# Tuning a minibinder against a Ferroplasma NYN domain protein

The starting design is a 74-residue minibinder that rests two of its three helices against an RNase NYN domain-containing protein from Ferroplasma. All structures here are computed models, and all binding outcomes are predictions rather than measurements.

Target: MFENKISGATVIIDGSNVALYGHKDSDKKTAVLGNILEVIRKLKELKASEIITICDANIRYIIDEKDKFNRMLANKKLILSPSGIKADTFILDYAREKNCLIVSNDKFREYRDNDWVNKNIDNITLGFIFVGGDVMLEPVNGVKSGKKNKVDKKQSGWWHFFKNKQ

Starting binder: QSVLQKLFRIIFSVIVSSSDDDDDDDDDDNNNLNSILDQFMDAMDKVEDDEKALQELLDALKEVLKKYGIKVSL

In silico complex, binder last:
């Protein structure tokens, strides 16, 4: 059996980023709760120890399936960042303190003047794509373990291939 | 770190630590705590950027968590 880096890990889902995936052709942004649910399902399949979902508060105005969304909020299965706190900032601070993985396609470029973010975020952030209703998570790259430094071409082959095909 | 950020981090940590998957034996205590945490979240939104009021909420949250036997990192 392959062991994966998700097994036994604490994973925080950037819920707004996941829910807004793939809305280039829409006249209006609609956040898709099902995207979050599929990421959660996949992380459970991969045996994550803890799965935490946080969204910006604004998501509640544009998310679909509002009855299910509200039940998840009430049961604390999904957490909204309060007004005045950006979810991105909280996610980065929490990941630094708790040493967790992040699911997001955000590269957090605007936070890279912070040394910890610049050194660590690429190693703990899992990107994702949806194929046929299933999520595929980008593998977490290990730190340099004798590997040559190819600083600019870091994506795995299949991940880069999928992003280019659109 | 702002007082709002401290408040949210404490609440978030309590939610995460209390949400294990096999916690259905004692729903009354969890429902009561979740309701209290929701009241604090609502208060944080209503107070907005009043730092004095936010500090009062932080002090109150610490007292509530102490009564529940929940340790808060100071």

On the binder's first helix, Phe8 and Phe12 cover a hydrophobic patch that includes target Ile54, Ile79 and Phe90, while Arg9 forms salt bridges with target Asp93 and Glu97. On the second helix, Asn34 and Asp38 meet target Lys76, and Met41 lies against target Pro82.

Each variant is compared with the parent sequence, meaning the best design so far. Residues belong to the binder unless marked as the target's.

## 1. Position 20

Applied to the starting design, lysine in place of Asp20 is predicted to favor binding. The loop aspartate sits near target Glu50, a like charge, whereas lysine rests against that glutamate, probably relieving repulsion. Phe12 also gains contact with target Ile12, and Ile15 with target Ile52. Lys20 is kept.

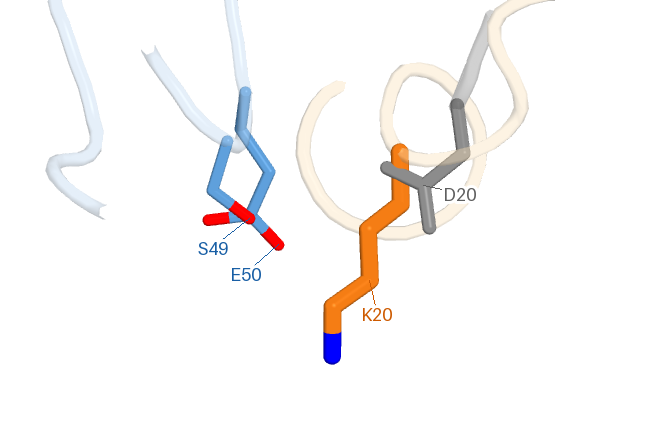
Lysine in place of Asp20 near target Ser49 and Glu50, with the old side chain gray, the new one orange and target residues blue. Throughout, dashed lines are the polar contacts of just the one model drawn; the text follows the consensus of the predictions, so the two can differ.

## 2. Positions 16 and 41

Leucine in place of Val16, with glutamine in place of Met41, greatly weakens predicted affinity. In the parent sequence, Val16 contacts target Glu50 and Ile52, and Met41 contacts target Pro82. The variant has no reliable binding pose, so contacts cannot tell us which mutation is responsible.

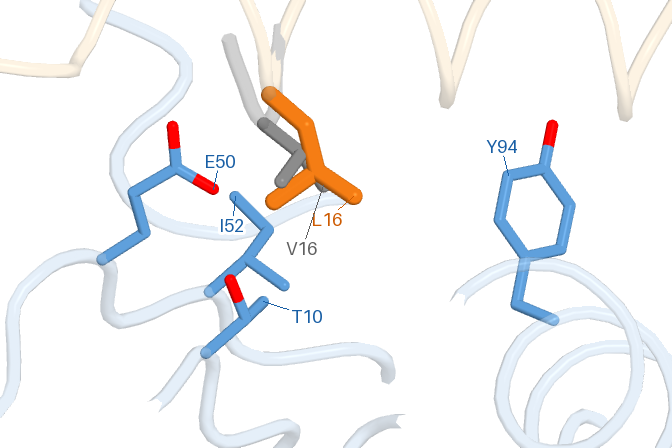
Leucine in place of Val16, with target Thr10, Glu50, Ile52 and Tyr94.

## 3. Positions 16 and 19

The binder carrying leucine in place of Val16 and asparagine in place of Ser19 roughly matches the parent sequence in modeled binding. Leu16 additionally reaches target Thr10 and Tyr94, and Asn19 hydrogen-bonds to the backbone of target Lys76, without evident benefit. The pair is not kept, but tolerance of leucine here casts suspicion on Gln41 in variant 2.

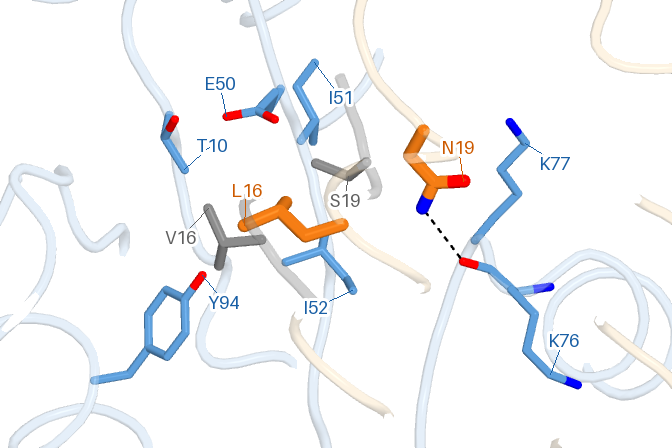
Leucine in place of Val16 and asparagine in place of Ser19, with target Glu50, Ile52, Lys76 and Tyr94.

## 4. Positions 41 and 57

When proline in place of Met41 and methionine in place of Leu57 are introduced, predicted binding declines sharply. No dependable pose emerges. Leu57, on the third helix, has no lasting target contact, so the likelier cause is proline distorting the second helix where it meets target Pro82.

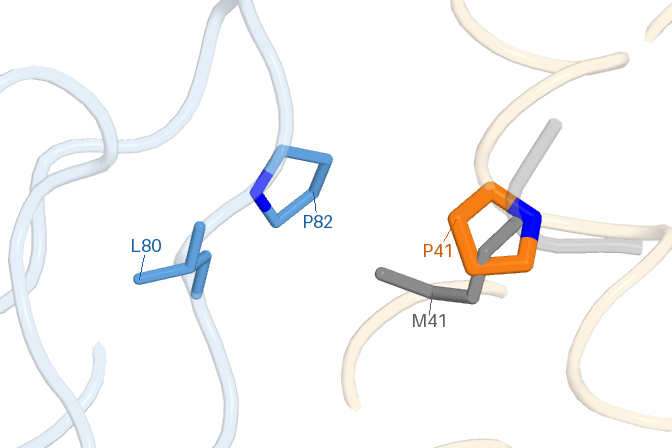
Proline in place of Met41, with target Leu80 and Pro82.

## 5. Positions 34 and 64

The outcome of aspartate in place of Asn34 and asparagine in place of Val64 is a large predicted loss of binding. The binder's placement becomes uncertain. Asn34 normally leans on target Lys76, while Val64 is off the interface, where a polar replacement might destabilize the fold.

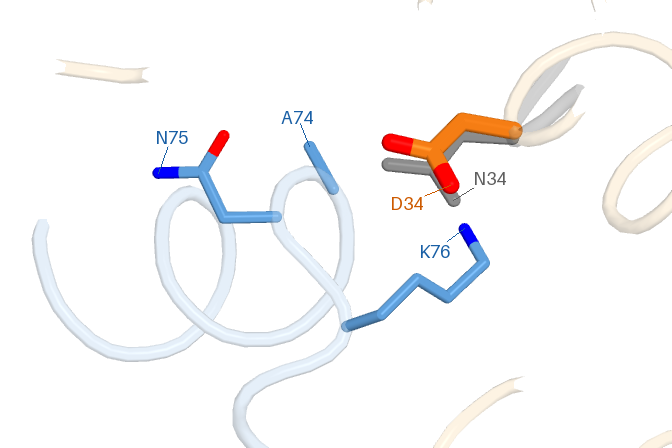
Aspartate in place of Asn34, with target Ala74, Asn75 and Lys76.

## 6. Positions 8 and 46

The computed affinity conferred by isoleucine in place of Phe8 and leucine in place of Lys46 trails far behind that of the parent sequence. There is no trustworthy pose to inspect. Lys46 makes no steady target contact, so I suspect the loss of the ring nestled among target Ile54, Pro82 and Phe90.

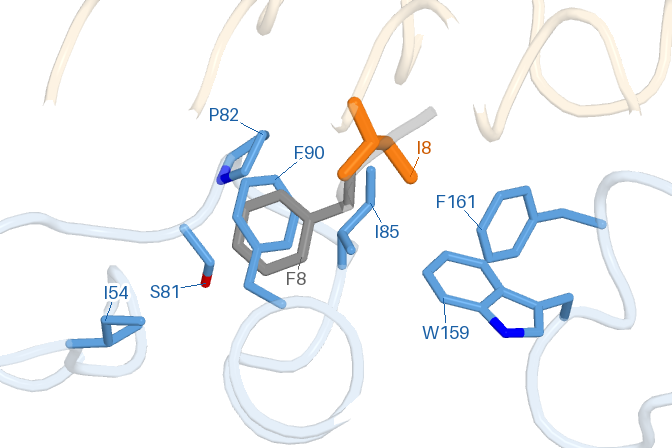
Isoleucine in place of Phe8, with target Ile54, Pro82, Ile85 and Phe90.

## 7. Positions 8 and 34

Applied together, tyrosine in place of Phe8 and glutamate in place of Asn34 strongly disfavor modeled binding. The variant finds no convincing pose. Tyrosine may push a hydroxyl into the hydrophobic patch, but the longer, acidic side chain beside target Lys76 could also contribute.

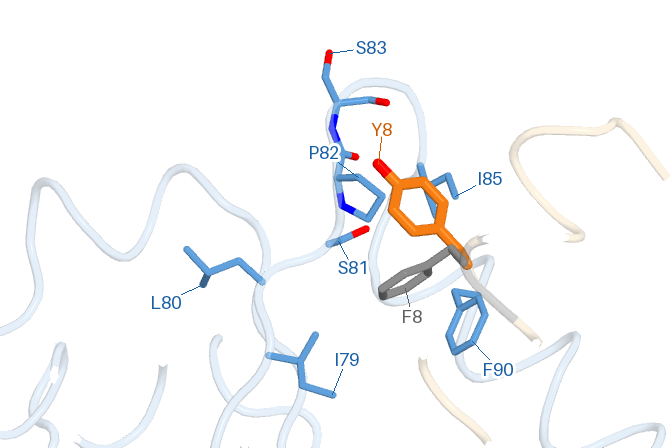
Tyrosine in place of Phe8, with target Ile79, Pro82, Ile85 and Phe90.

## 8. Positions 34 and 57

Aspartate in place of Asn34, with methionine in place of Leu57, weakens predicted affinity. Asp34 only grazes target Lys76, Met57 stays off the interface, and Met41 loses target Pro82. An opposite charge near a lysine is apparently no guarantee of improvement. Since a pose survives, Pro41 and Asn64 probably contributed to the larger losses in variants 4 and 5.

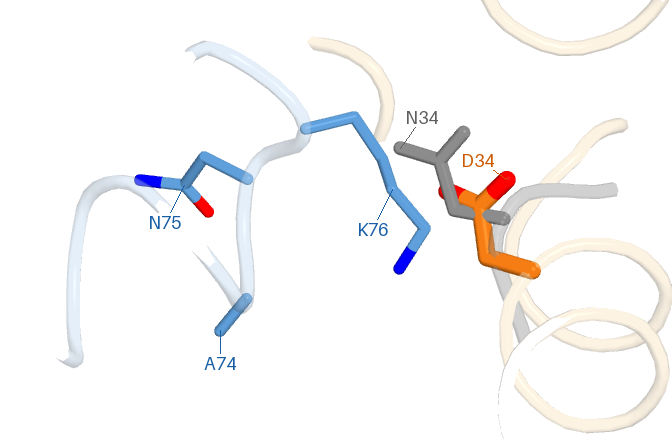
Aspartate in place of Asn34, beside target Ala74, Asn75 and Lys76.

## 9. Positions 12 and 48

The binder carrying isoleucine in place of Phe12 and lysine in place of Glu48 far outperforms the parent sequence in predicted binding. Ile12 retains target Ile52, Ile54 and Tyr94 but gives up target Ile12, Ile79 and Phe90. Loop residue 48, previously free of the target, now hydrogen-bonds to the backbone of target Ser83.

Meanwhile, Leu4 moves from target Gly84 and Ile85 to target Pro82 and Phe90, and Gln5 reaches target Thr89. A smaller residue 12 may let the helix settle differently, though the two effects cannot be separated. Both mutations are kept.

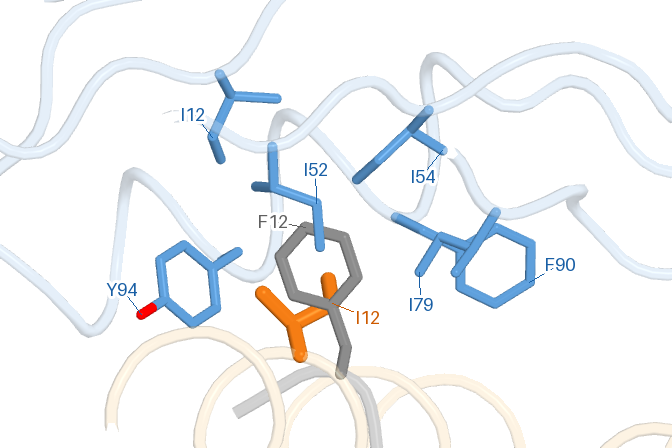
Isoleucine in place of Phe12, with target Ile52, Ile54, Phe90 and Tyr94.

## 10. Position 16

When tyrosine is introduced in place of Val16, modeled binding declines. The ring trades target Glu50 for target Ile51, while binder Ile12 loses target Ile54 and Met41 loses target Ile79. Its bulk seems to disturb the surrounding packing.

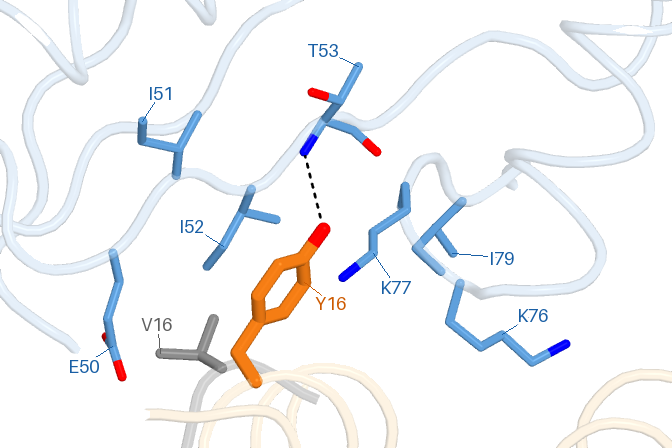
Tyrosine in place of Val16, with target Glu50, Ile51 and Ile52.

## 11. Positions 19 and 38

The outcome of asparagine in place of Ser19 and serine in place of Asp38 is no real change in predicted binding. Asn19 only brushes the target around Lys76. Ser38 replaces the salt bridge to that lysine with a hydrogen bond, suggesting that a neutral partner suffices. The parent sequence stays.

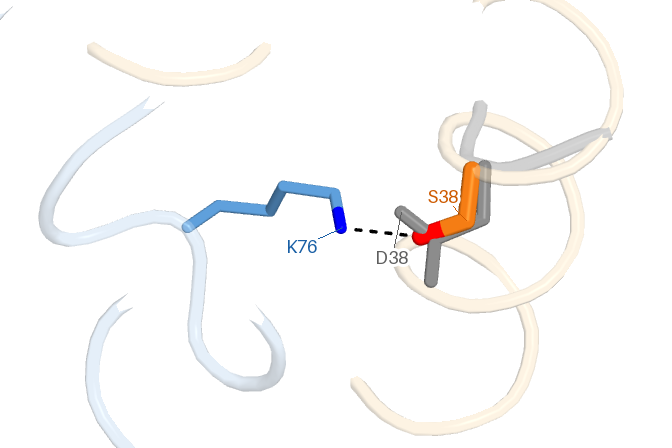
Serine in place of Asp38, with target Lys76.

## 12. Positions 20 and 68

The expected affinity with asparagine in place of Lys20 and phenylalanine in place of Tyr68 about equals that of the parent sequence. Asn20 lets go of target Glu50, and residue 68 remains off the interface. The gain in variant 1 therefore probably came mostly from removing a negative charge. Neither mutation is kept.

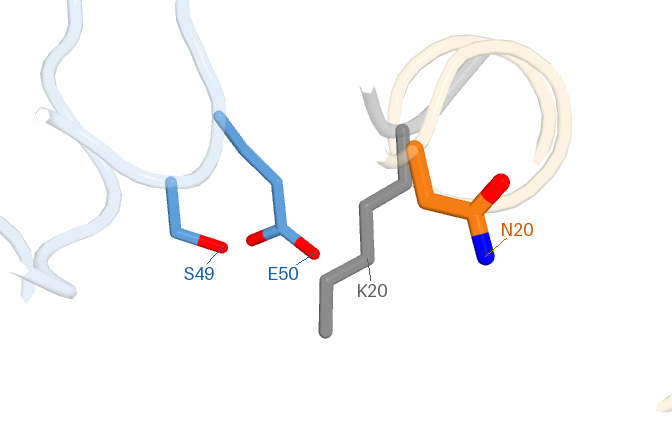
Asparagine in place of Lys20, with target Ser49 and Glu50.

## 13. Positions 4 and 12

Applied to the parent sequence, tyrosine in place of Leu4 and threonine in place of Ile12 strongly disfavor predicted binding. No clear pose remains. Tyrosine could crowd target Pro82 and Phe90, or threonine could be too small and polar for target Ile52 and Ile54.

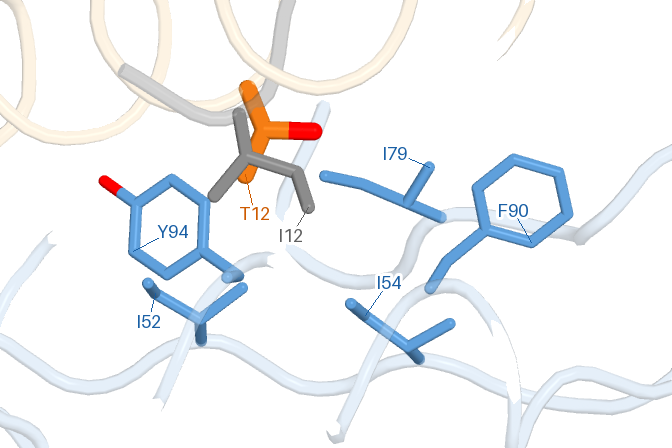
Threonine in place of binder Ile12, with target Ile52, Ile54 and Tyr94.

## 14. Positions 9 and 37

Tyrosine in place of Arg9, with alanine in place of Leu37, greatly weakens computed affinity. Tyr9 lies against target Tyr94, Glu97 and Lys98 but cannot form arginine's salt bridge to target Asp93. Leu37 only skims target Lys76, so the lost charge is the likelier cause, although alanine might also loosen the fold.

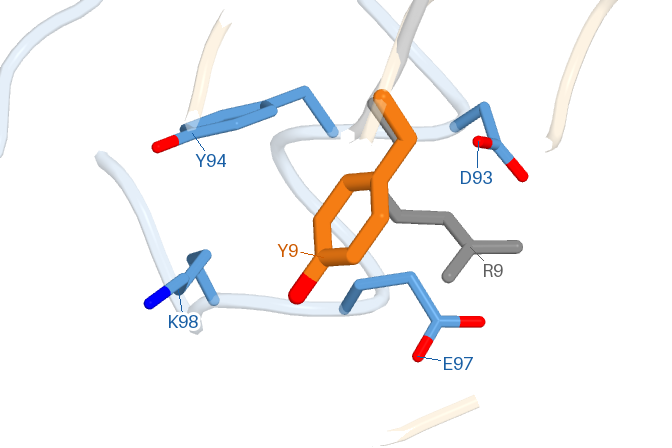
Tyrosine in place of Arg9, with target Asp93, Tyr94, Glu97 and Lys98.

## 15. Positions 8 and 13

The binder carrying glutamine in place of Phe8 and threonine in place of Ser13 falls far short of the parent sequence in modeled binding. It cannot be placed reliably. Ser13 makes only glancing contact with target Tyr94 and Lys98, which points toward the polar glutamine in the hydrophobic patch.

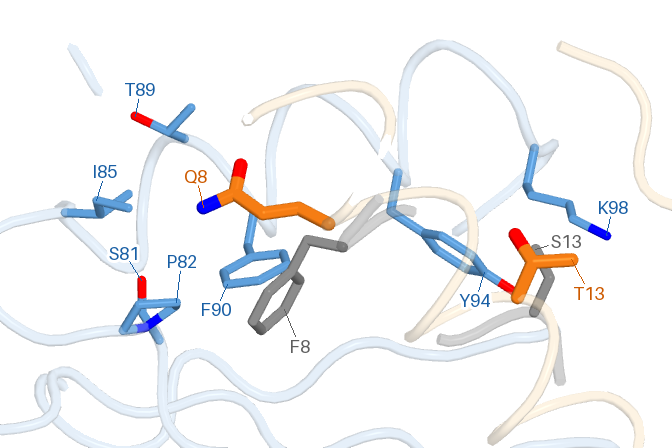
Glutamine in place of Phe8 and threonine in place of Ser13, with target Pro82, Phe90, Tyr94 and Lys98.

## 16. Position 8

When serine is introduced in place of Phe8, predicted binding declines steeply. This mutation alone leaves the binder without a credible pose. Serine presumably cannot fill the space among target Ile54, Ile79, Pro82 and Phe90, making this the cleanest evidence that Phe8 is an anchor.

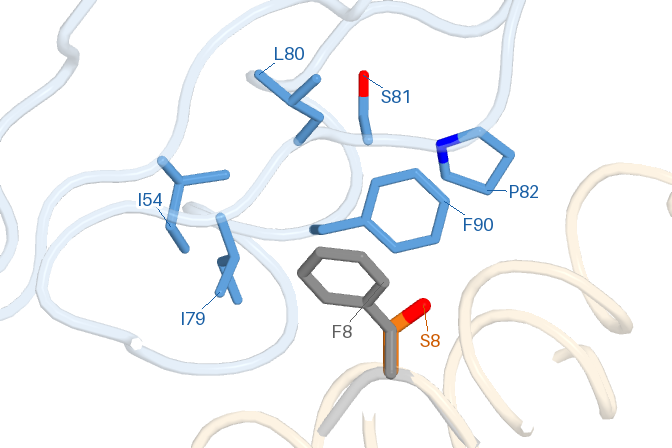
Serine in place of Phe8, with target Ile54, Ile79, Pro82 and Phe90.

## 17. Positions 9 and 71

The outcome of isoleucine in place of Arg9 and threonine in place of Lys71 is a large loss of modeled binding. Ile9 touches target Asp93 without a salt bridge and no longer reaches target Tyr94 or Glu97. Residue 71 has no steady target contact, though nearby Ser73 loses its hydrogen bond to target Lys98. As in variant 14, losing arginine is the probable but unisolated cause.

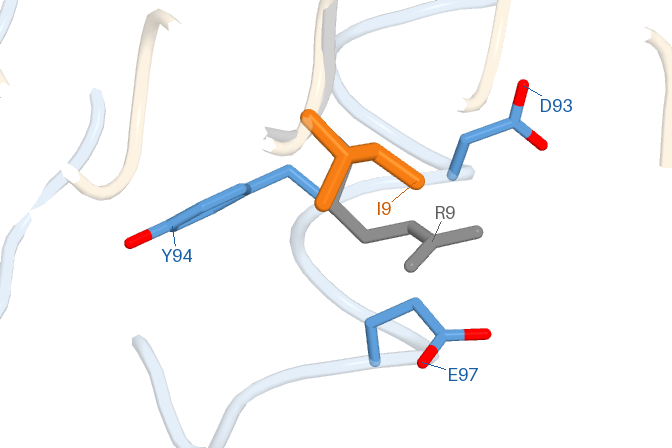
Isoleucine in place of Arg9, with target Asp93, Tyr94 and Glu97.

## 18. Positions 16 and 19

The predicted affinity conferred by leucine in place of Val16 and asparagine in place of Ser19 exceeds that of the parent sequence. Leu16 keeps target Glu50 and Ile52 and adds target Tyr94, while Asn19 lightly touches target Asn75, Lys76 and Lys77. This pair was neutral in variant 3, so its value seems to depend on Ile12, Lys48 or both. Perhaps the smaller residue 12, one turn away, suits leucine better. Both mutations are kept.

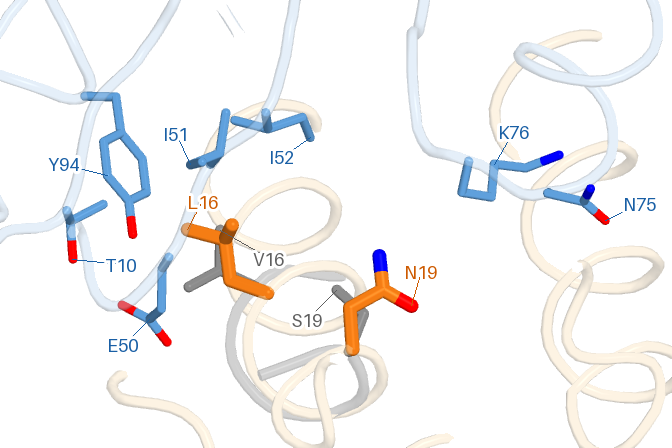
Leucine in place of Val16 and asparagine in place of Ser19, with target Glu50, Ile52, Asn75, Lys76 and Tyr94.

## What this target wants

The best design is variant 18, which carries Ile12, Leu16, Asn19, Lys20 and Lys48. It has a confidently modeled interface and is predicted to bind far better than the start.

Final binder: QSVLQKLFRIIISVILSSNKDDDDDDDDDNNNLNSILDQFMDAMDKVKDDEKALQELLDALKEVLKKYGIKVSL

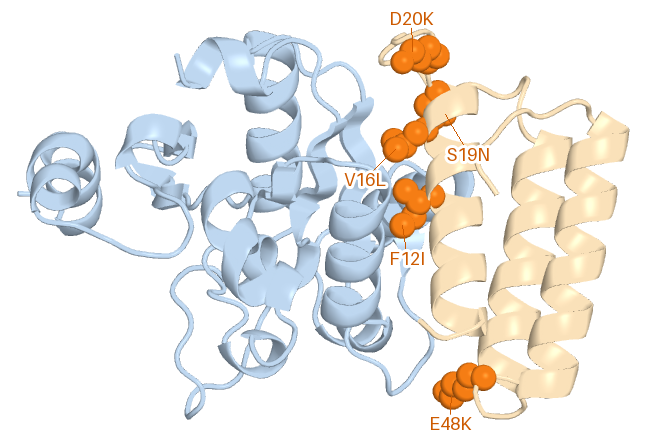
The final complex, with the target pale blue, the binder pale orange and side chains that differ from the start as orange spheres.

The predictions favor a first helix with phenylalanine at position 8 in the hydrophobic patch and arginine at 9 against target Asp93. They favor medium-sized aliphatic residues at 4, 12 and 16, and a neutral or positive residue at 20 near target Glu50. Supporting contacts come from Asn34 and a hydrogen-bonding residue at 38 beside target Lys76, Met41 against target Ile79, and Lys48 at the backbone of target Ser83.

They argue against replacing Phe8, putting tyrosine at 16 or leaving an acid at 20. On the less direct evidence of paired mutations, they also discourage losing Arg9, acids at 34, polar residues at 12 or 41, and proline within the second helix.